Researcher: This site on a DUF2147 domain-containing protein from Burkholderiales sets charged strand residues beside a greasy loop, so a binder faces two kinds of chemistry at once. Ours is a nanobody, and each chain is numbered sequentially, without an antibody scheme.

Target: MMRSMVFLMCSLAALQSAVAATASDVTGLWRSADGQAIIEFKACPDAPSAICGTLVWETTADKADTSCGVHIAKLKSFDGEAWRDGWVYDPRNNKYYKGVVRTNEKGLLIRAYIGTEMLGETEQLTREASLPTAPVCKK

Starting nanobody: EVQLVESGGGLVQPGRSLTLSCAASGFKGIFRTMGWYRQAPGKQRELVAAIDRIEANYADSVKGRFTISRDNAKNSIYLQMNSLRPEDTALYYCAALRLRYGILYWGQGTQVTVSS

Predicted starting complex, target first:
């Protein structure tokens, strides 16, 4: 009986580095979870090291009570994962909260909280390539 | 009237597991944020885990051992507690948050005791 030599093939698993989040990942146009609004994030005009969010479109942009042009968020520091040290504003209930803004594979996460960051709510927004043509936010 | 009813507490040995359950009733709709607090004898109540529609968050002392989950159809949340330690001994409370109003609703608690 001749025993065949079996070569043991060691599979080298490629180690793929996770791509770290960057401060600019949050920039651009983001559609709300209910699809009714789009928020633009970009460097704050008055503080280029901070990030600002503005409501730049909504389905009711042609109504008198529109939130077009409302400042939704300002976050002053990026910690390598998320923008922090600032606020988010909910125009639907006229309330300010402490905020965290970051991205994941599905898009943008905006977290509003009171007291501890654990005690809050997160909204998932999706990236938008361009604004709808109508209704137009008049500024 | 809002009611939160906890269950699943008990006496277990260190290293064992328990699952806590909390059912919410008396609220029109579903709470967006719910969580678990605990209070050991002589200590202040502390937030252990919380879950909203998107994220779950944990106290550092329980990360990797505890998992919060929710079932919206049953208006319920759960806490899977693995690798239990004597330090986890506490009365565990379910809580529900109305963020707009800054109001927490509380259950009556379920006792977890981890002892040899």
């Amino acid at each position: 009986m001749m025993r065949s030599m079996v070569f043991l093939m060691c599979s080298l698993a490629a180690l793929q580095s996770a791509v770290a989040a960057t401060a600019s990942d949050v920039t651009g146009l983001w559609r709300s979870a209910d699809g009714q609004a789009i928020i633009e994030f970009k460097a704050c005009p008055d503080a280029p090291s901070a990030i600002c969010g503005t409501l730049v479109w909504e389905t009711t942009a042609d109504k008198a009570d529109t939130s077009c042009g409302v400042h939704i968020a300002k976050l002053k520091s990026f910690d390598g994962e998320a923008w922090r040290d600032g606020w988010v504003y909910d125009p639907r209930n006229n309330k300010y909260y402490k905020g965290v803004v970051r991205t994941n594979e599905k898009g943008l996460l905006i977290r509003a909280y009171i007291g501890t960051e654990m005690l809050g709510e997160t909204e998932q927004l999706t990236r938008e390539a361009s604004l709808p043509t109508a209704p137009v936010c008049k500024k | 009237e809002v009611q939160l009813v906890e269950s699943g507490g008990g006496l277990v040995q260190p290293g064992r597991s328990l699952t806590l359950s909390c059912a919410a009733s008396g609220f029109k709709g579903i709470f967006r944020t719910m969580g678990w607090y605990r209070q050991a004898p002589g200590k202040q109540r502390e937030l252990v885990a919380a879950i909203d529609r998107i994220e779950a968050n944990y106290a550092d002392s329980v990360k990797g051992r505890f998992t919060i989950s929710r079932d919206n159809a049953k208006n319920s949340i759960y806490l899977q507690m693995n690798s239990l330690r004597p330090e986890d001994t506490a009365l565990y409370y379910c809580a529900a948050l109305r963020l707009r109003y800054g109001i927490l609703y509380w259950g009556q608690g379920t006792q977890v005791t981890v002892s040899s």

Modeller: The structures and binding changes here all come from computation, not measurement. The nanobody's CDR2 loop faces target R102, R111 and T122, CDR1 meets target G120 and E121, and CDR3 lies against target I114 and L119. Framework L47 rests on target M118 and L119. Each variant is compared with the working design, the best so far, initially this nanobody.

Researcher: What happens with D52W, E55Y and N57V in CDR2?

Modeller: Affinity is expected to fall sharply. Binder D52 forms a salt bridge with target R111, E55 pairs with target R102 and R111, and N57 touches target M118. The variant has no reliable pose. Losing both acids is a plausible cause, though the mutations are not separated.

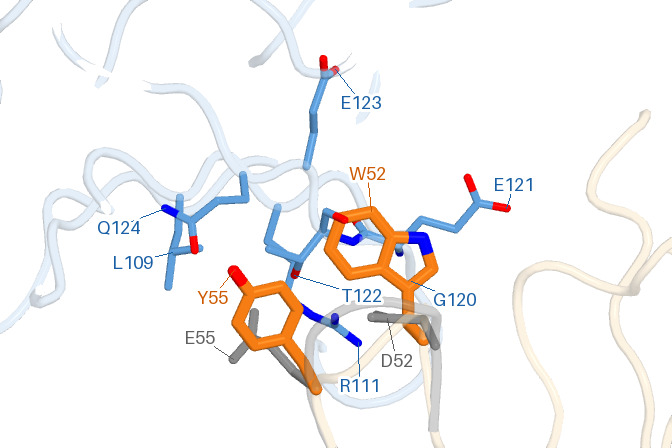
D52W and E55Y overlaid on the earlier pose near target R111 and T122, with old side chains gray, new ones orange and target residues blue. These views use one predicted model apiece and draw its polar contacts as dashes; only those that persist from model to model count as bonds in the text.

Researcher: And R32K and T33L in CDR1, with I54S in CDR2?

Modeller: They are expected to reduce affinity greatly. Binder R32 pairs with target E121, T33 hydrogen-bonds to the target's G120 backbone, and I54 leans on target T122. The new contacts are uncertain, but leucine lacks threonine's hydroxyl and serine offers little packing surface.

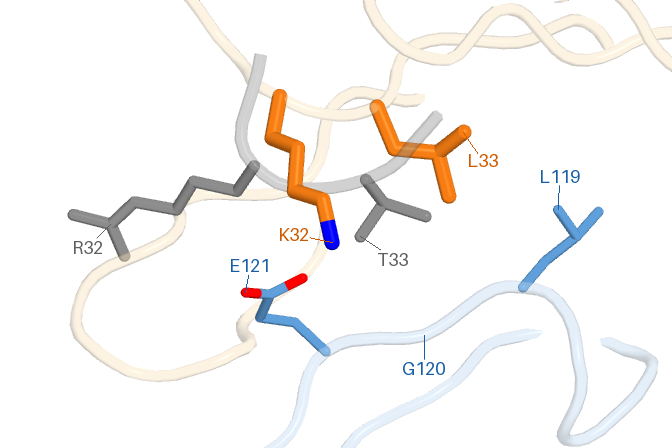
T33L and R32K near target L119, G120 and E121.

Researcher: What about L99V alone, in CDR3?

Modeller: A large loss of affinity is predicted. Binder L99 nestles against target Y97, A112, I114 and E121. Valine is shorter and branches closer to the backbone, so it may not reach them, although the variant cannot be placed confidently.

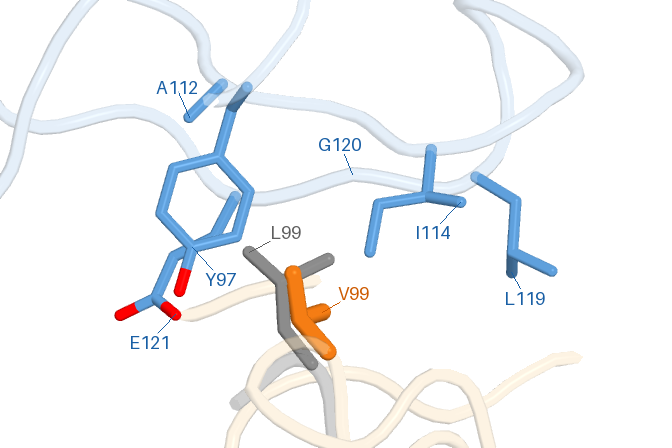
L99V beside target Y97, A112, I114 and E121.

Researcher: How do R32K, E55V and R100K fare, one in each CDR?

Modeller: Expected affinity drops steeply, and no dependable pose emerges. The lysines keep the charge of the arginines that met target E121 and N93. Valine cannot replace the salt bridges to target R102 and R111, making E55V the likeliest suspect.

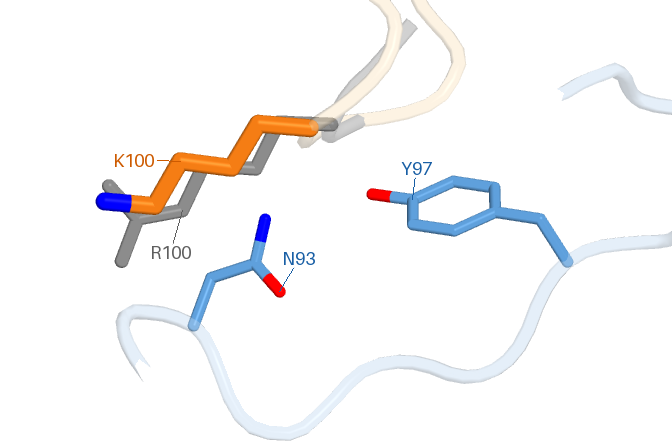
R100K near target N93 and Y97.

Researcher: Suppose the only mutation is D52K.

Modeller: That is expected to reduce affinity severely. Besides pairing with target R111, binder D52 contacts target E121 and hydrogen-bonds to the T122 backbone. Lysine's placement is unresolved, but a positive charge here would probably repel the arginine.

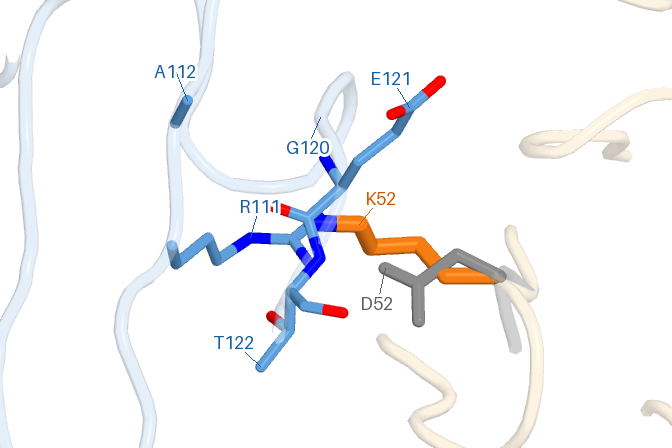
D52K overlaid on the earlier pose near target R111, E121 and T122.

Researcher: What does L97M do in CDR3?

Modeller: Predicted affinity is much lower. Binder L97 sits against target L119, whereas the methionine variant has no trustworthy pose. Both side chains are hydrophobic, and the contacts do not explain so large an effect.

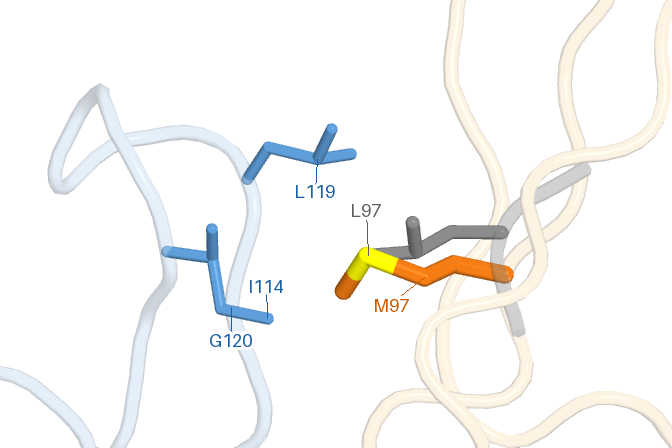
L97M near target I114, L119 and G120.

Researcher: And D52W by itself?

Modeller: It too is expected to reduce affinity greatly, leaving the pose uncertain. Tryptophan removes the salt bridge to target R111 and adds bulk. Together with D52K, this suggests the position suits a small acid.

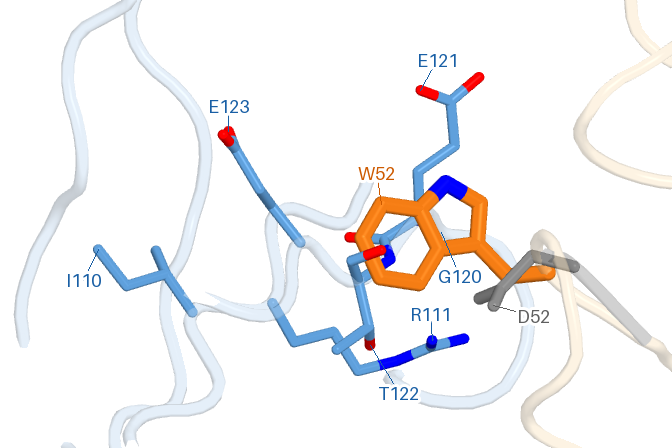
D52W overlaid on the earlier pose near target R111, E121 and T122.

Researcher: How about I54L, with R100K and L104E in CDR3?

Modeller: The prediction is a steep fall in affinity. The original residues touch target T122, N93 and L119, respectively; their replacements cannot be located reliably. Glutamate beside the target's oily L119 could be costly, though the other mutations may contribute.

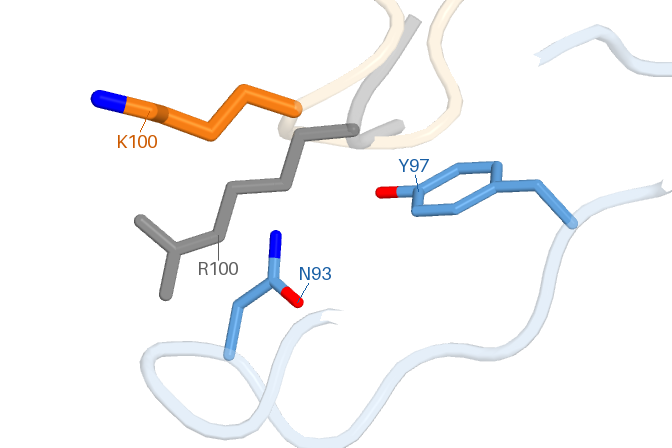
R100K with target N93 and Y97.

Researcher: What comes of E55I, Y58F and A59E in CDR2?

Modeller: Much weaker binding is expected, with no settled pose. Binder Y58 and A59 only graze target M118, so suspicion falls mainly on isoleucine, which cannot pair with target R102 and R111 as glutamate does.

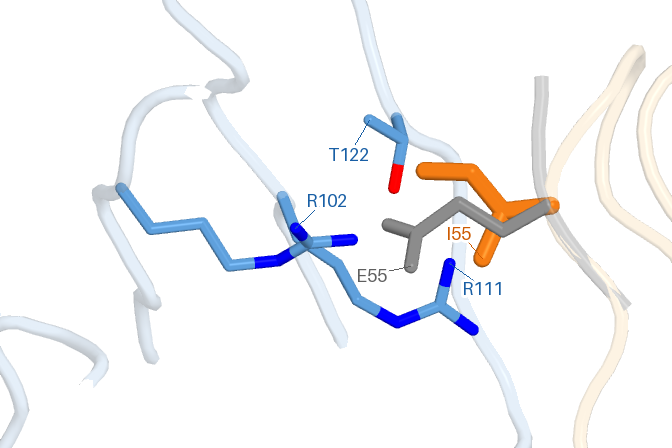
E55I overlaid on the earlier pose near target R102, R111 and T122.

Researcher: And the single mutation N57W?

Modeller: It is expected to reduce affinity. Tryptophan keeps the contact with target M118 and also reaches R111. Binder D52 gains a hydrogen bond to target T122 but loses its packing against E121, and binder E55 loses its hydrogen bond and packing with T122. The large ring seems to unsettle its neighbours.

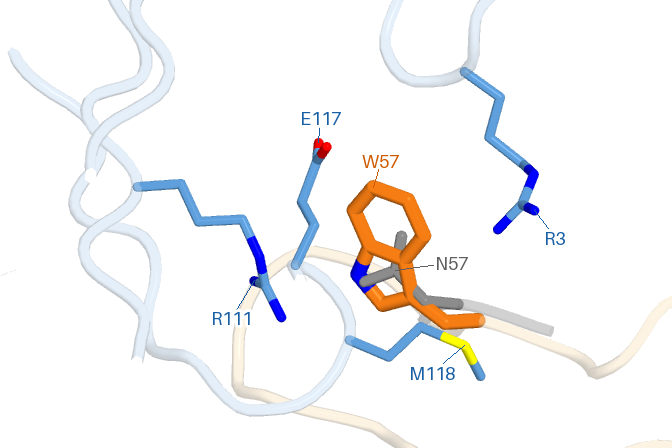
N57W near target R111, E117 and M118.

Researcher: What is the effect of I54T?

Modeller: Affinity is predicted to drop heavily. Binder I54 rests against target T122. Threonine keeps the branching but is smaller and polar, which may spoil that contact; without a reliable pose, this remains an inference.

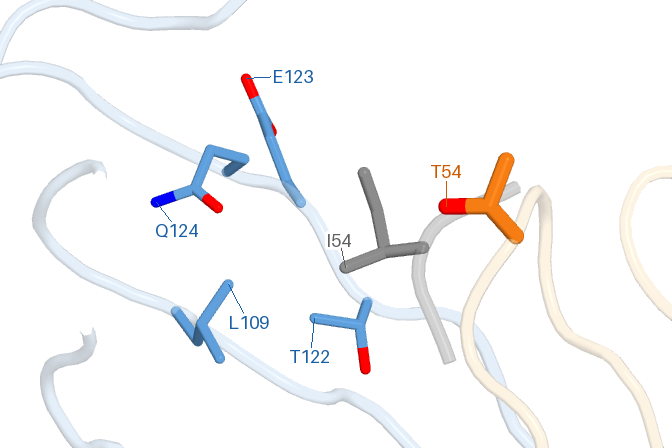
I54T overlaid on the earlier pose near target L109, T122 and Q124.

Researcher: Take N57L, L97I and R100Y together.

Modeller: They are expected to reduce affinity sharply. The old side chains meet target M118, L119 and N93, respectively. All three change shape and the new arrangement is unclear, so no single mutation can be blamed.

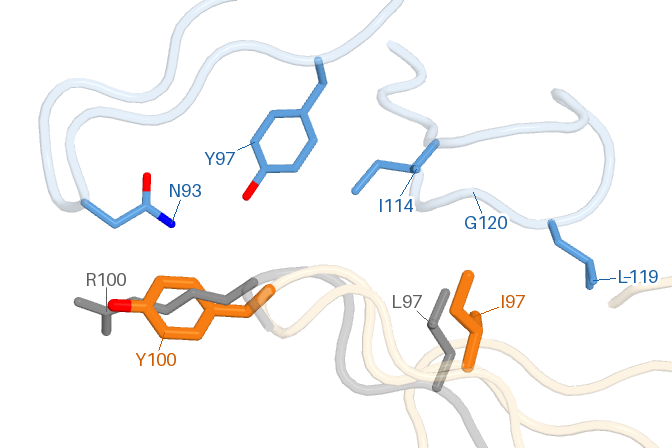
R100Y and L97I near target N93, Y97 and L119.

Researcher: What about L97Y?

Modeller: This is expected to enhance affinity, and it joins the working design. Tyrosine still lies against target L119 and adds a hydrogen bond to its backbone, which may explain its advantage over leucine and methionine. Binder R98 gains a salt bridge to target E121, while binder L99 gains contact with target Y113 and a backbone hydrogen bond to E121. Binder D52 loses its packing against that glutamate.

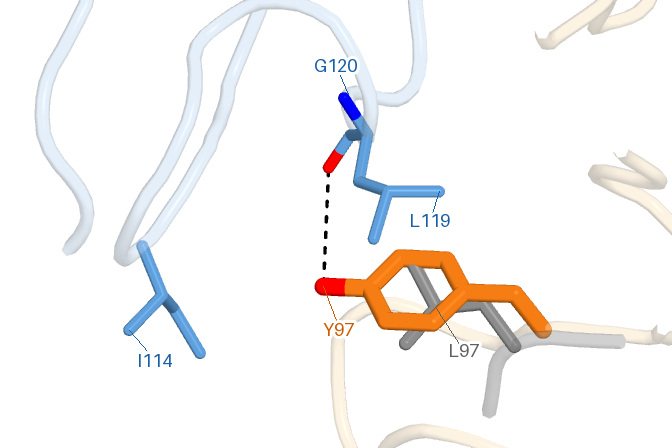
L97Y near target I114, L119 and G120.

Researcher: How do R32K and the CDR3 mutations R100S and Y101E fare?

Modeller: Expected affinity rises, so all three are carried forward. K32 keeps contact with target E121 but lacks the hydrogen bond that R32 was making to the target's T122 backbone. S100 only brushes target N93, K95 and Y97, and position 101 has no steady contact before or after. Binder T33 now touches target L119 and binder D52 regains E121, but the new hydrogen bond from binder Y97 and salt bridge from R98 disappear. These mixed changes do not clearly explain the gain.

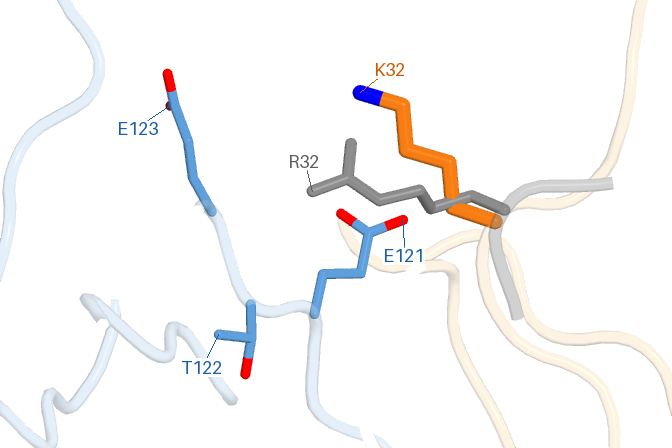
R32K near target E121, T122 and E123.

Researcher: And I54V with Y97L and R98I?

Modeller: The combination is expected to enhance affinity and becomes the working design. V54 preserves nonpolar contact with target T122, and the restored L97 still meets target L119. Neither residue at binder position 98 holds a steady contact, and binder T33 loses touch with L119. The contacts leave this improvement unexplained.

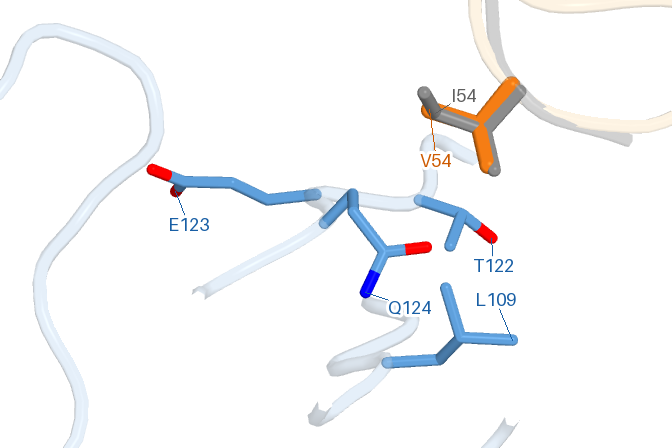
I54V near target L109, T122 and Q124.

Researcher: What happens with V54Y, E55D and A59F?

Modeller: A large reduction in affinity is expected, with no dependable pose. Aspartate keeps the charge but may be too short to bridge target R102 and R111. Alternatively, the new rings may crowd target T122 and M118, where valine rested and alanine scarcely reached.

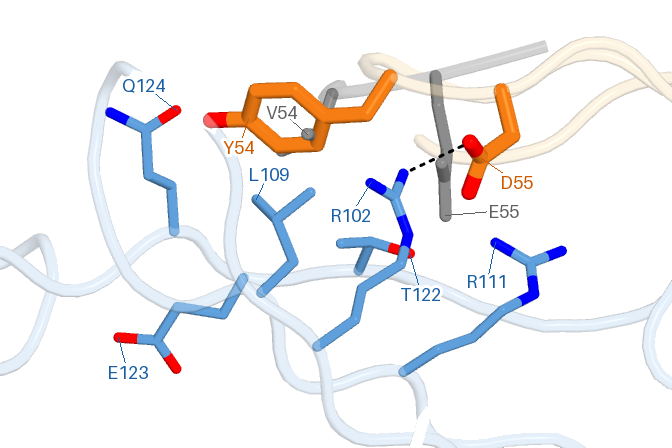
E55D and V54Y near target R102, R111 and T122.

Researcher: How about T33S, E55V and S100K?

Modeller: Predicted affinity falls a long way. S33 retains the hydrogen bond to the target's G120 backbone, and K100 stays peripheral. V55 touches target T122 but loses the hydrogen bond there and both salt bridges, probably the main cost. Binder Y37 and A50 replace L47 against target L119, and binder D52 gains a hydrogen bond to T122, apparently without compensating.

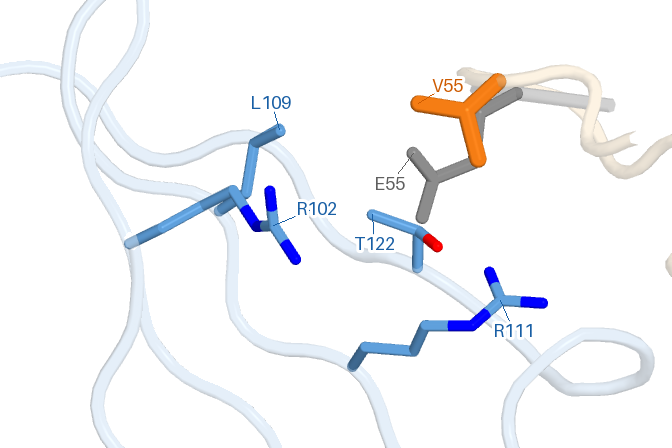
E55V near target R102, R111 and T122.

Researcher: And K32H, E55L and S100F?

Modeller: These are expected to reduce affinity greatly. H32 adds a hydrogen bond to target E121, F100 settles against target N93, and binder D52 engages target T122 more closely. Yet L55 keeps only its packing against T122, suggesting that the added contacts cannot replace pairing with the target's arginines.

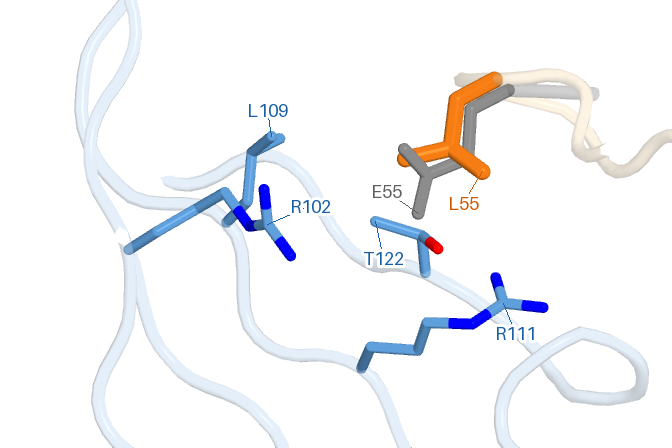
E55L near target R102, R111 and T122.

Researcher: Which design is best overall?

Modeller: The one carrying R32K, I54V, R98I, R100S and Y101E, with position 97 back to leucine. Its modelled interface is confident, and its expected affinity is far above that of the start.

Final nanobody: EVQLVESGGGLVQPGRSLTLSCAASGFKGIFKTMGWYRQAPGKQRELVAAIDRVEANYADSVKGRFTISRDNAKNSIYLQMNSLRPEDTALYYCAALILSEGILYWGQGTQVTVSS

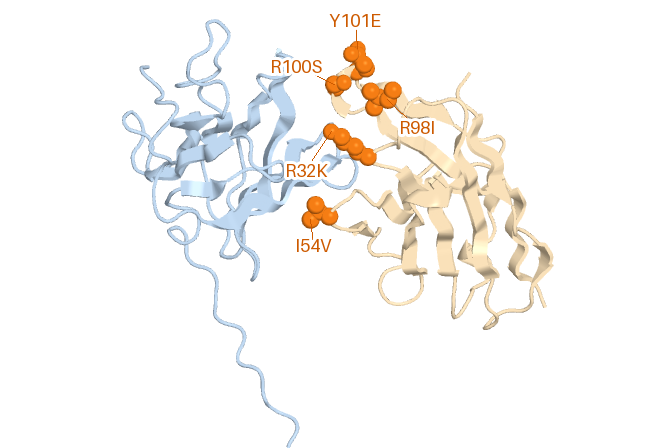
The final complex, with the target pale blue, the binder pale orange and side chains that differ from the start as orange spheres.

Researcher: So what does this target want from a binder?

Modeller: The predictions favor aspartate at binder position 52, facing target R111, and glutamate at 55, bridging target R102 and R111. Every replacement of either comes with much lower expected affinity, although E55 never changes alone. Nearby, binder K32 meets target E121 and binder T33 hydrogen-bonds to the target backbone.

They also favor closely fitted nonpolar side chains: leucine at binder 99 against target Y97, A112, Y113 and I114, valine or isoleucine at binder 54, and leucine or tyrosine at binder 97, which joins binder L47 and L104 around target L119. Binder positions 98, 100 and 101 make little contact in the final design and accept some changes.

The predictions argue against removing either acid, shortening L99, or placing threonine at 54, tryptophan at 57 or methionine at 97. Even a conservative mutation can be costly here, and extra contacts need not raise predicted affinity.